Sequence edits to a nanobody against a CENP-V/GFA domain-containing protein

The target was a CENP-V/GFA domain-containing protein from Alphaproteobacteria.

Target sequence: MHIDGACQCGKITYDAEVDPQDVAICHCTDCQRLTGTAYRVTVSAQRSRFHITSGEPKLYVKTADNGRRRLQFFCSDCGSPIYTTGEDEDAEQVGIRLGTVNQRQEL

Starting nanobody, numbered sequentially along the chain: QVQLVESGGRLVQTGGSLRLSCAASGDTDSIDYMGWFRQAPGKEREFVAAILLIIGMTYYADSVAGRFTISRDNAKNTVALQMNSLKPEDTAIYYCAAARLTTGGQEYEYWGQGTQVTVSS

The two are predicted to dock like this:
């Protein structure tokens, strides 16, 4: 399924190919703080099928207890979260924040 | 400690091409993110392009998307900016910048001296 999306102010835009059945919800306290809501919703894409088409997202790095880094990308102008990914083999997938997806009603 | 040295800036005609290079030296194993910025006379420095080296993601300002390409040269910790279809508006001093990925928000920590690009009409 082809999707595209943008942050609230339009500075950051992207496209991707996703499986509409590959949507994840996370209720942990970190996700609640990161989203400002009760849970975080992402749709997964292969890194090779995800492209930032305009803009430079701002990066926030969280280091887990095991030393692995998670990369959180958001718009520095409007604050919209865009996507997340990991390192090494964990970078083969990206988690796209569902609220920025133009096709979010089909997911 | 990281030092960044830009090269390749020169005078070119509208529609021409130019390749900029940025060589990093010093403690380069800690550099995870590199980018290009530019500043024209009387204007604020603006983002041009960046590459997140650990995963290969690239980012471009809207004004240069489709014309410029950022790439990594793994042979010597060098990034390049291929600039095609140059316009007079691209005239600026081009700066290389670099960042480490440490816990928290990322900021460009290291900056080069700049290289002048001039595009004549």

All structures and outcomes described here were computed, and none came from measurement.

(1) The first design combined I55->L and G56->S in CDR2 with Q106->P and E107->S in CDR3, and scored far below the starting nanobody, which served as the template. No reliable pose emerged. In the template, the backbone of Q106 hydrogen-bonded to target K58 and L59, and E107 formed a salt bridge with target K58. Proline lacks a backbone NH and serine a charge, so either may have contributed.

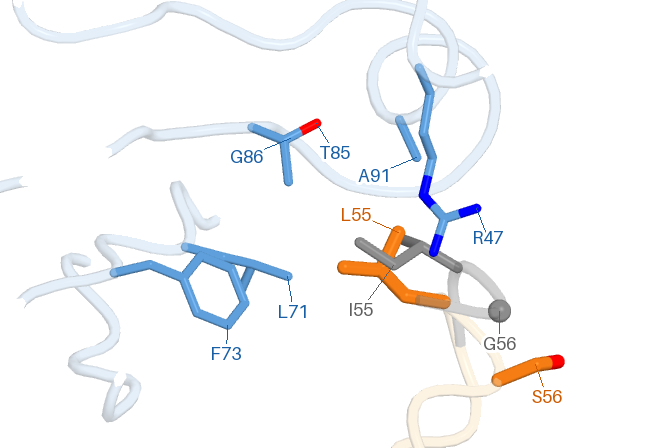
I55->L and G56->S near target R47 and A91, with old side chains in gray, new ones in orange and target residues in blue. Here and below, any dashes link polar atoms that lie close in one sampled model; the discussion ignores those that don't recur across predictions.

(2) Y33->Q in CDR1, I54->L in CDR2, and T103->V and G104->A in CDR3 gave much lower predicted affinity. The binding mode became uncertain. Y33 had packed against and hydrogen-bonded to target E56, while T103 had bonded to target T63, probably through the hydroxyl that valine lacks.

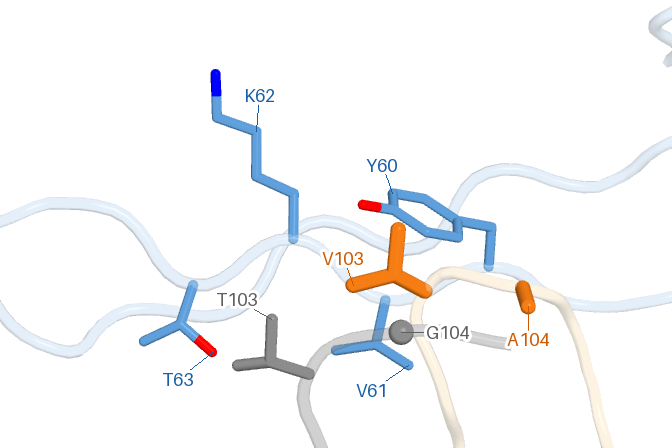
T103->V and G104->A, overlaid on the template pose, near target V61 and T63.

(3) Q106->M alone, in CDR3, was predicted to impair binding severely. Q106 had rested against target L59 and V61, and its hydrogen bonds used backbone atoms that methionine also has. The variant could not be placed reliably, and the old contacts did not explain so large a loss.

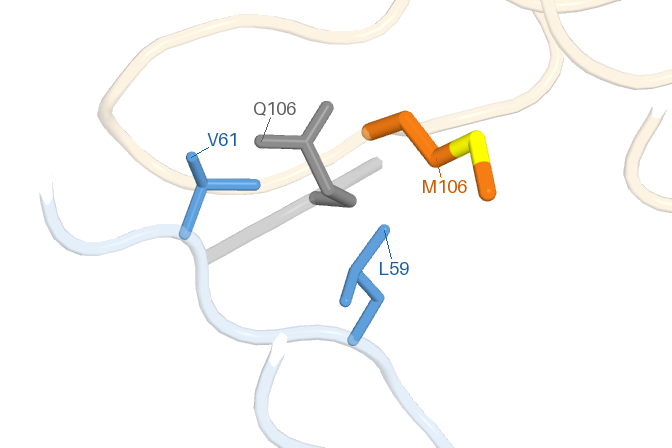
Q106->M beside target L59 and V61.

(4) Y33->D, L52->I, G104->Y and G105->H, spanning all three CDRs, were predicted to destabilize the complex greatly. Its geometry was left unresolved. Aspartate at 33 would have faced the like charge of target E56, and tyrosine may have disturbed the backbone pairing of G104 with target V61.

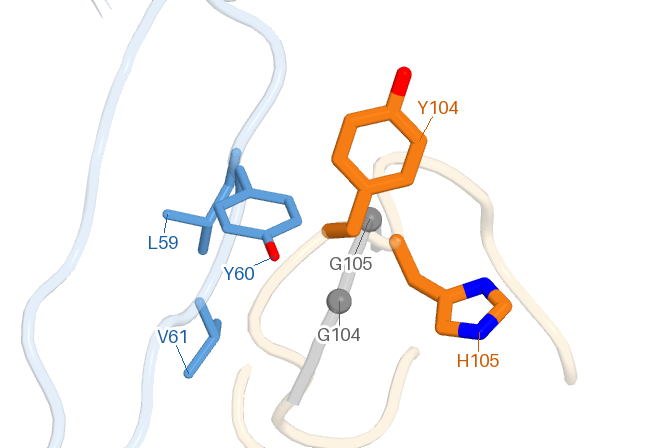
G104->Y and G105->H, overlaid on the template pose, along target L59, Y60 and V61.

(5) A design with Y33->S, T58->V, G105->Y and E107->D, again across all three CDRs, scored far below the template. It had no dependable pose. Serine removed the ring that had lain against target E56, and the shorter acid at 107 may have reached target K58 less easily.

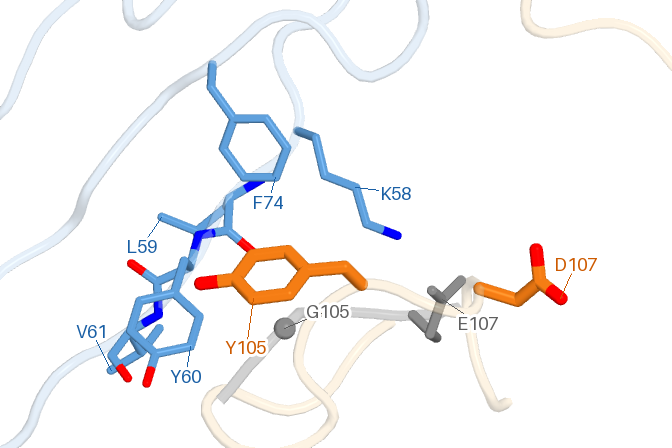
G105->Y and E107->D, overlaid on the template pose, near target K58, L59 and Y60.

(6) With Y59->L in CDR2 and T102->Y, T103->N and G105->H in CDR3, predicted affinity was far lower. Y59 had packed against target I52, E56 and P57 and hydrogen-bonded to target Y83. Leucine offers neither ring nor hydroxyl, although four edits and an uncertain structure left the cause open.

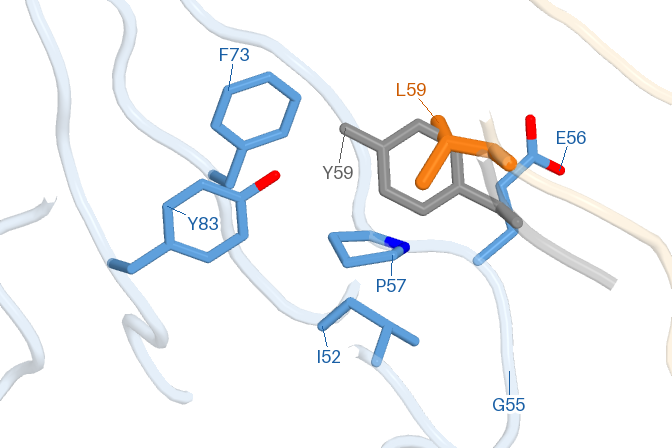
Y59->L among target I52, E56, P57 and Y83.

(7) The single CDR2 edit I54->N was predicted to impair binding. I54 had grazed target R69, L71 and E87, whereas asparagine grazed only E87. Elsewhere, L52 lost its packing against target F73, and T103 and G104 lost their hydrogen bonds to target T63 and V61, although G105 gained a backbone bond to target L59. A nonpolar side chain at 54 may therefore have helped to seat both loops.

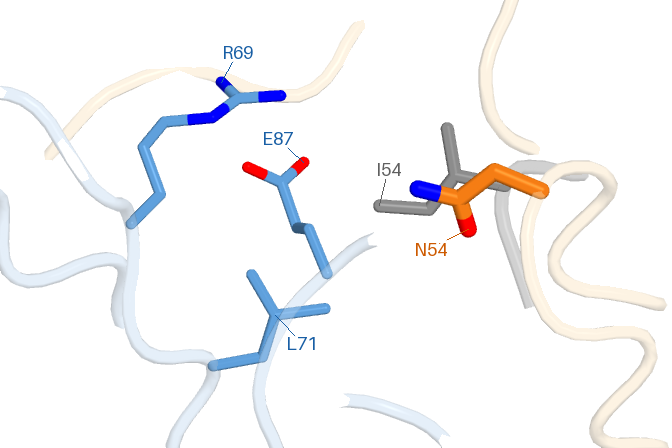
I54->N near target R69, L71 and E87.

(8) T58->V and Y59->W in CDR2, together with L101->F and T103->S in CDR3, scored far below the template. L101 had nestled against target L59, V61 and L71. Larger side chains at binder positions 59 and 101 may have crowded two already occupied sites, but no trustworthy pose was available to show this.

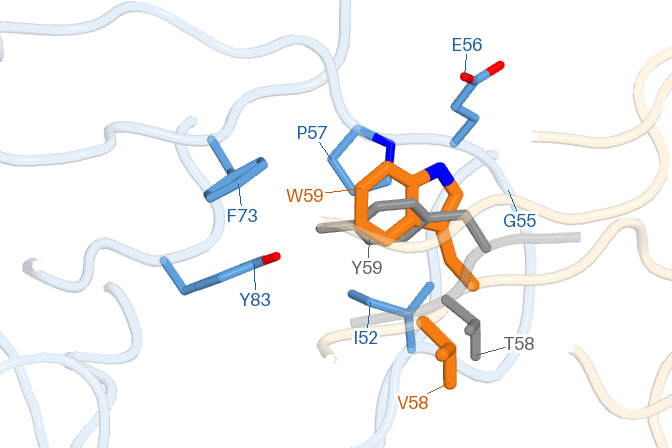
Y59->W and T58->V near target I52, P57 and Y83.

(9) The CDR3 edits L101->H, G104->K, E107->D and Y108->K sharply lowered predicted affinity. The nanobody's placement became doubtful. Histidine probably suited the nonpolar patch of target L59, V61 and L71 poorly. Y108 had packed against and hydrogen-bonded to target E56, and offering that residue an opposite charge did not rescue the design.

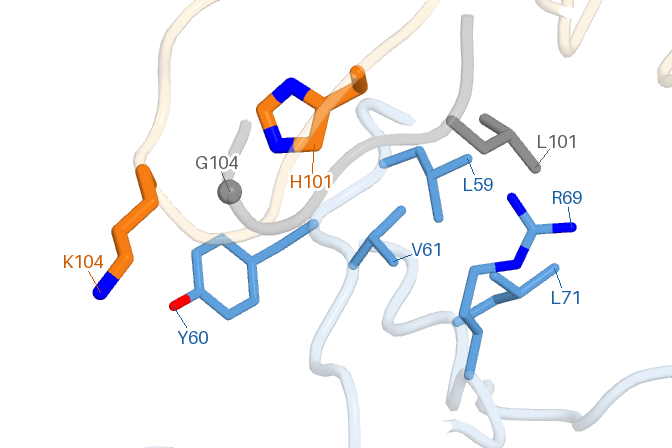
L101->H and G104->K, overlaid on the template pose, near target L59, V61 and L71.

(10) Y33->D in CDR1, A50->K and L52->S in CDR2, and Y108->L in CDR3 were predicted to destabilize the complex severely. New contacts could not be assigned. The edits removed both of these tyrosines from target E56, as well as the leucine against target F73, and any of those losses could have mattered.

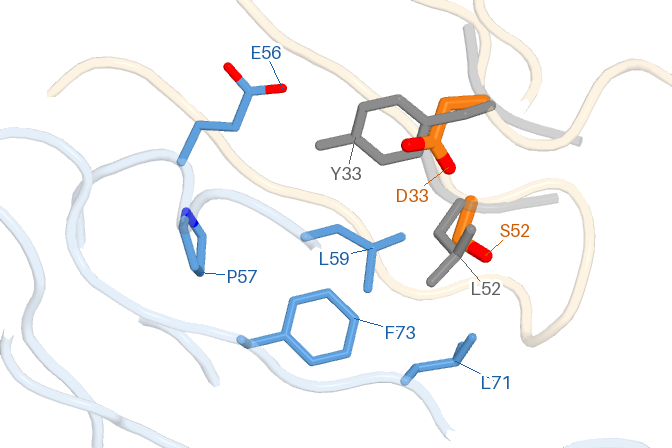
Y33->D and L52->S, overlaid on the template pose, near target E56 and F73.

(11) Combining A50->Y and I54->W in CDR2 with L101->P and G105->F in CDR3 gave far lower predicted affinity. No clear binding mode remained. Three lightly contacting positions had received bulky rings, and proline may have disrupted both the packing of L101 and its backbone hydrogen bond to target R69.

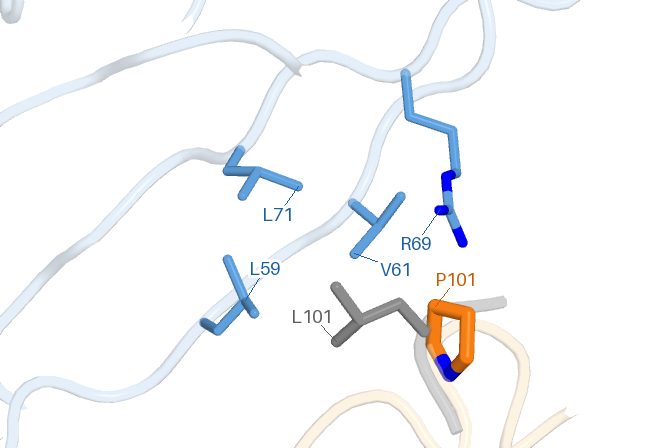
L101->P, overlaid on the template pose, among target L59, V61, R69 and L71.

(12) On its own, I55->W in CDR2 scored far below the template. I55 had packed against A91 in a target helix while its backbone bonded to target R47. The indole may have been too large for this space, though the variant's pose was too uncertain to confirm it.

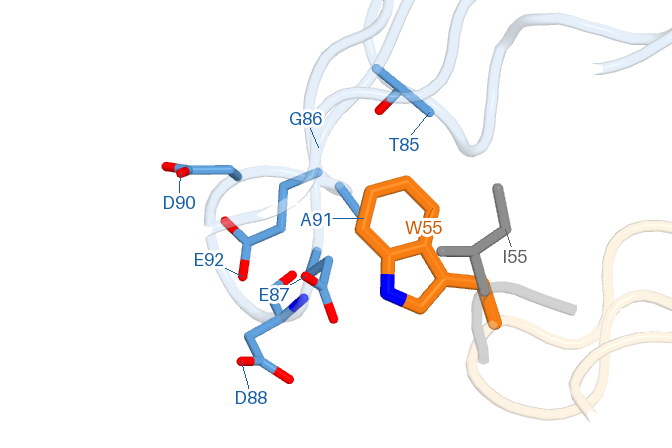
I55->W, overlaid on the template pose, near target T85, G86 and A91.

(13) G105->A in CDR3 was predicted to improve binding, and this design became the template. Glycine had brushed target L59 and Y60, and alanine added only a light touch on target K58, so the contacts explained little. Alanine restricts backbone freedom and may have steadied the loop where it ran along the target strand. Larger aromatic residues here had appeared only alongside other edits.

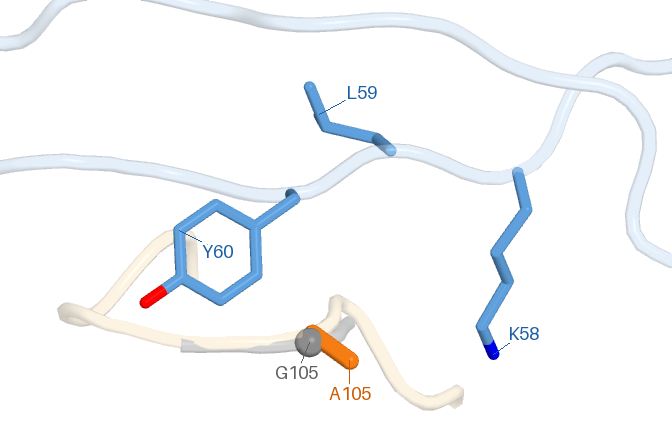
G105->A beside target K58, L59 and Y60.

(14) G56->D in CDR2 with T103->P, A105->T and Q106->F in CDR3 scored above the template, and all four edits were carried forward. F106 kept the backbone bonds to target K58 and L59 and the packing against L59. P103 gave up the hydrogen bond to target T63, while L101 gained packing against target R69. T105 stayed in light contact with the strand, and D56 only grazed target R47, without a salt bridge. Proline and the strand-favoring threonine may have preorganized CDR3, but no edit was isolated. The contacts did not show why phenylalanine was accommodated here when methionine had not been in design 3.

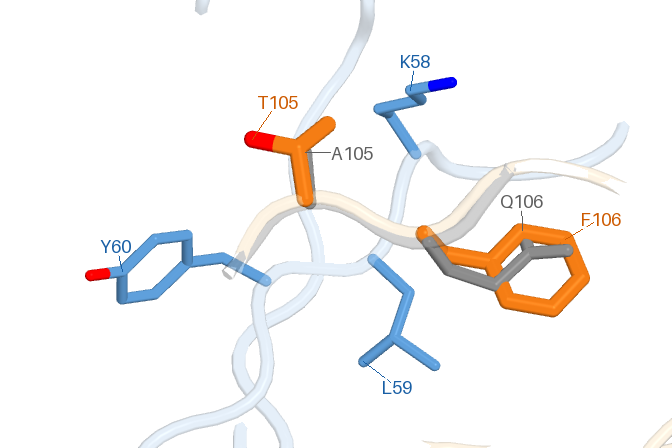
Q106->F and A105->T along target K58, L59 and Y60.

(15) T58->V in CDR2 with T102->I, E107->P and Y108->F in CDR3 was predicted to impair binding greatly relative to the new template. No credible pose resulted. The edits removed the charge that had paired with target K58 and the hydroxyl that had probably bonded to target E56, both plausible causes.

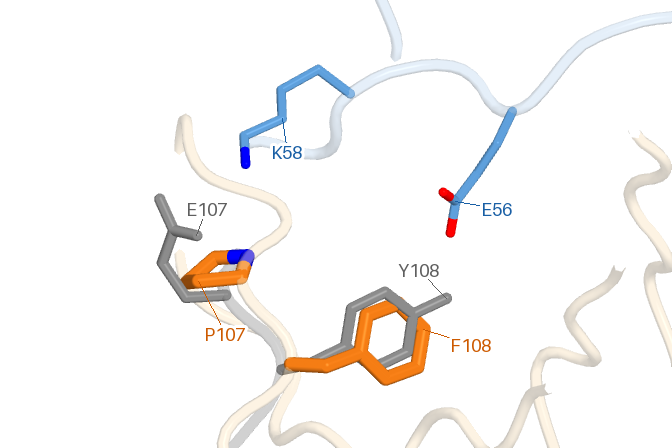
Y108->F and E107->P, overlaid on the template pose, near target E56 and K58.

(16) After M57->D alone, in CDR2, predicted affinity was far lower. Methionine had packed against target R47 and F50, whereas aspartate formed a salt bridge with R47. L52 also lost its packing against target F73, and L101 against target L71. The new charge pair apparently could not make up for the lost nonpolar contact.

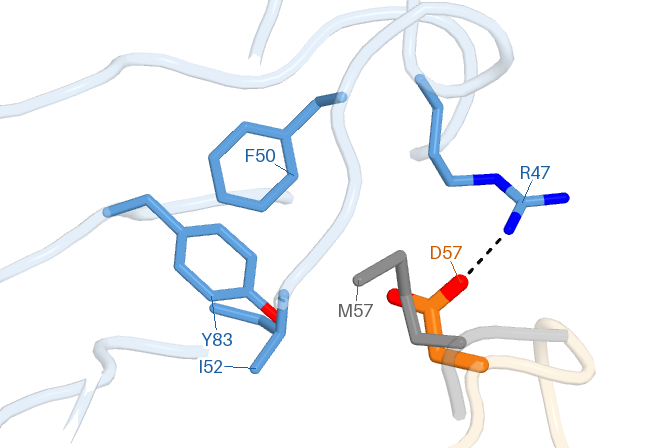
M57->D near target R47 and F50.

(17) The CDR2 edit I54->L scored about level with the template and was not kept. Leucine packed against target E87, which isoleucine had only skimmed, and I55 gained packing against target R47. These added contacts brought no clear benefit. Taken with design 7, the result suggested that aliphatic character mattered more here than exact shape.

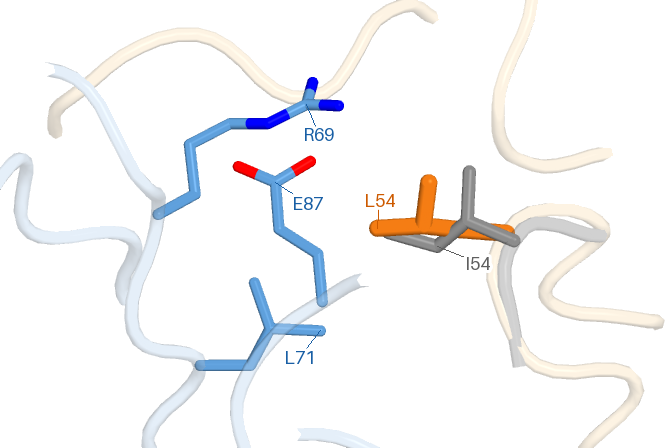
I54->L near target R69, L71 and E87.

(18) Y59->N in CDR2 was predicted to destabilize the complex greatly. The variant had no well-defined pose. Asparagine was probably too short to cover target I52, E56 and P57 or to reach target Y83. This single edit supported the importance of Y59, which designs 6 and 8 had changed only in combination.

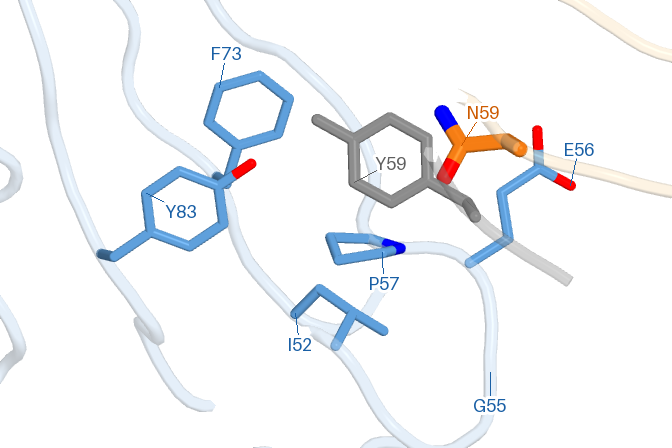
Y59->N among target I52, E56, P57 and Y83.

(19) D32->F in CDR1, I55->G and M57->L in CDR2, and P103->S in CDR3 scored far below the template. F32 lost the salt bridge to target R69 and found no stable partner, and G55 lost the packing against target A91 and the bond to target R47. L57 lay against target R47 and Y83 but no longer F50. L101 lost its packing against target L59, while L52 gained some against target L71. S103 restored a hydrogen bond to target T63, but the gains apparently did not offset the losses.

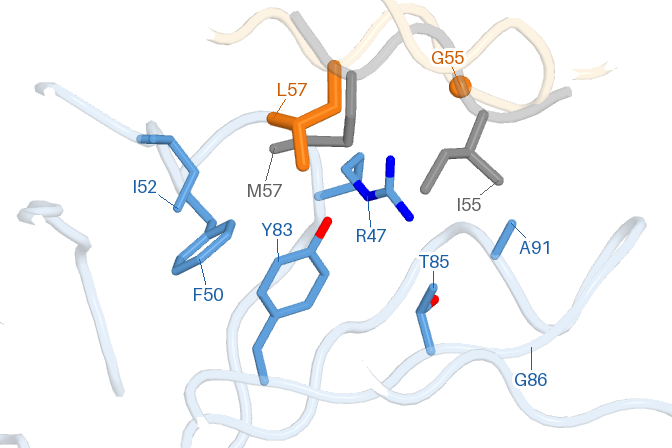
M57->L and I55->G near target R47, F50, Y83 and A91.

Design 14 was the best overall and scored far above the starting nanobody, with a confidently predicted interface. Its net edits were G56->D, T103->P, G105->T and Q106->F.

Final sequence: QVQLVESGGRLVQTGGSLRLSCAASGDTDSIDYMGWFRQAPGKEREFVAAILLIIDMTYYADSVAGRFTISRDNAKNTVALQMNSLKPEDTAIYYCAAARLTPGTFEYEYWGQGTQVTVSS

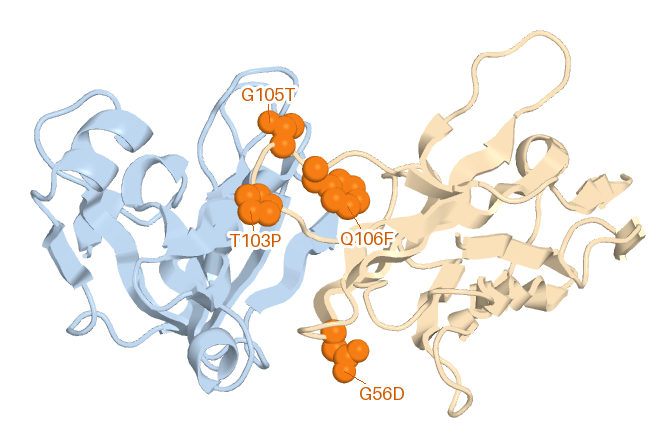
The final complex, with the target in pale blue, the binder in pale orange and the side chains that differ from the start as orange spheres.

The predictions favored a binder whose CDR3 paired through its backbone, at 104 and 106, with the target strand from K58 to V61. Alanine was preferred to glycine at 105, and D56, P103, T105 and F106 did better still as a set. Nonpolar packing came from binder L52, I55, M57 and L101, with isoleucine or leucine suiting position 54. Binder Y59 supplied both a ring and a hydrogen bond. Y33 and Y108 engaged target E56, and the acids D32 and E107 paired with target R69 and K58, although these four positions, like 52, 101 and 104, were edited only in groups. The clearest changes to avoid, according to the predictions, were asparagine at 54 or 59, tryptophan at 55, aspartate at 57 and, in the starting loop, methionine at 106.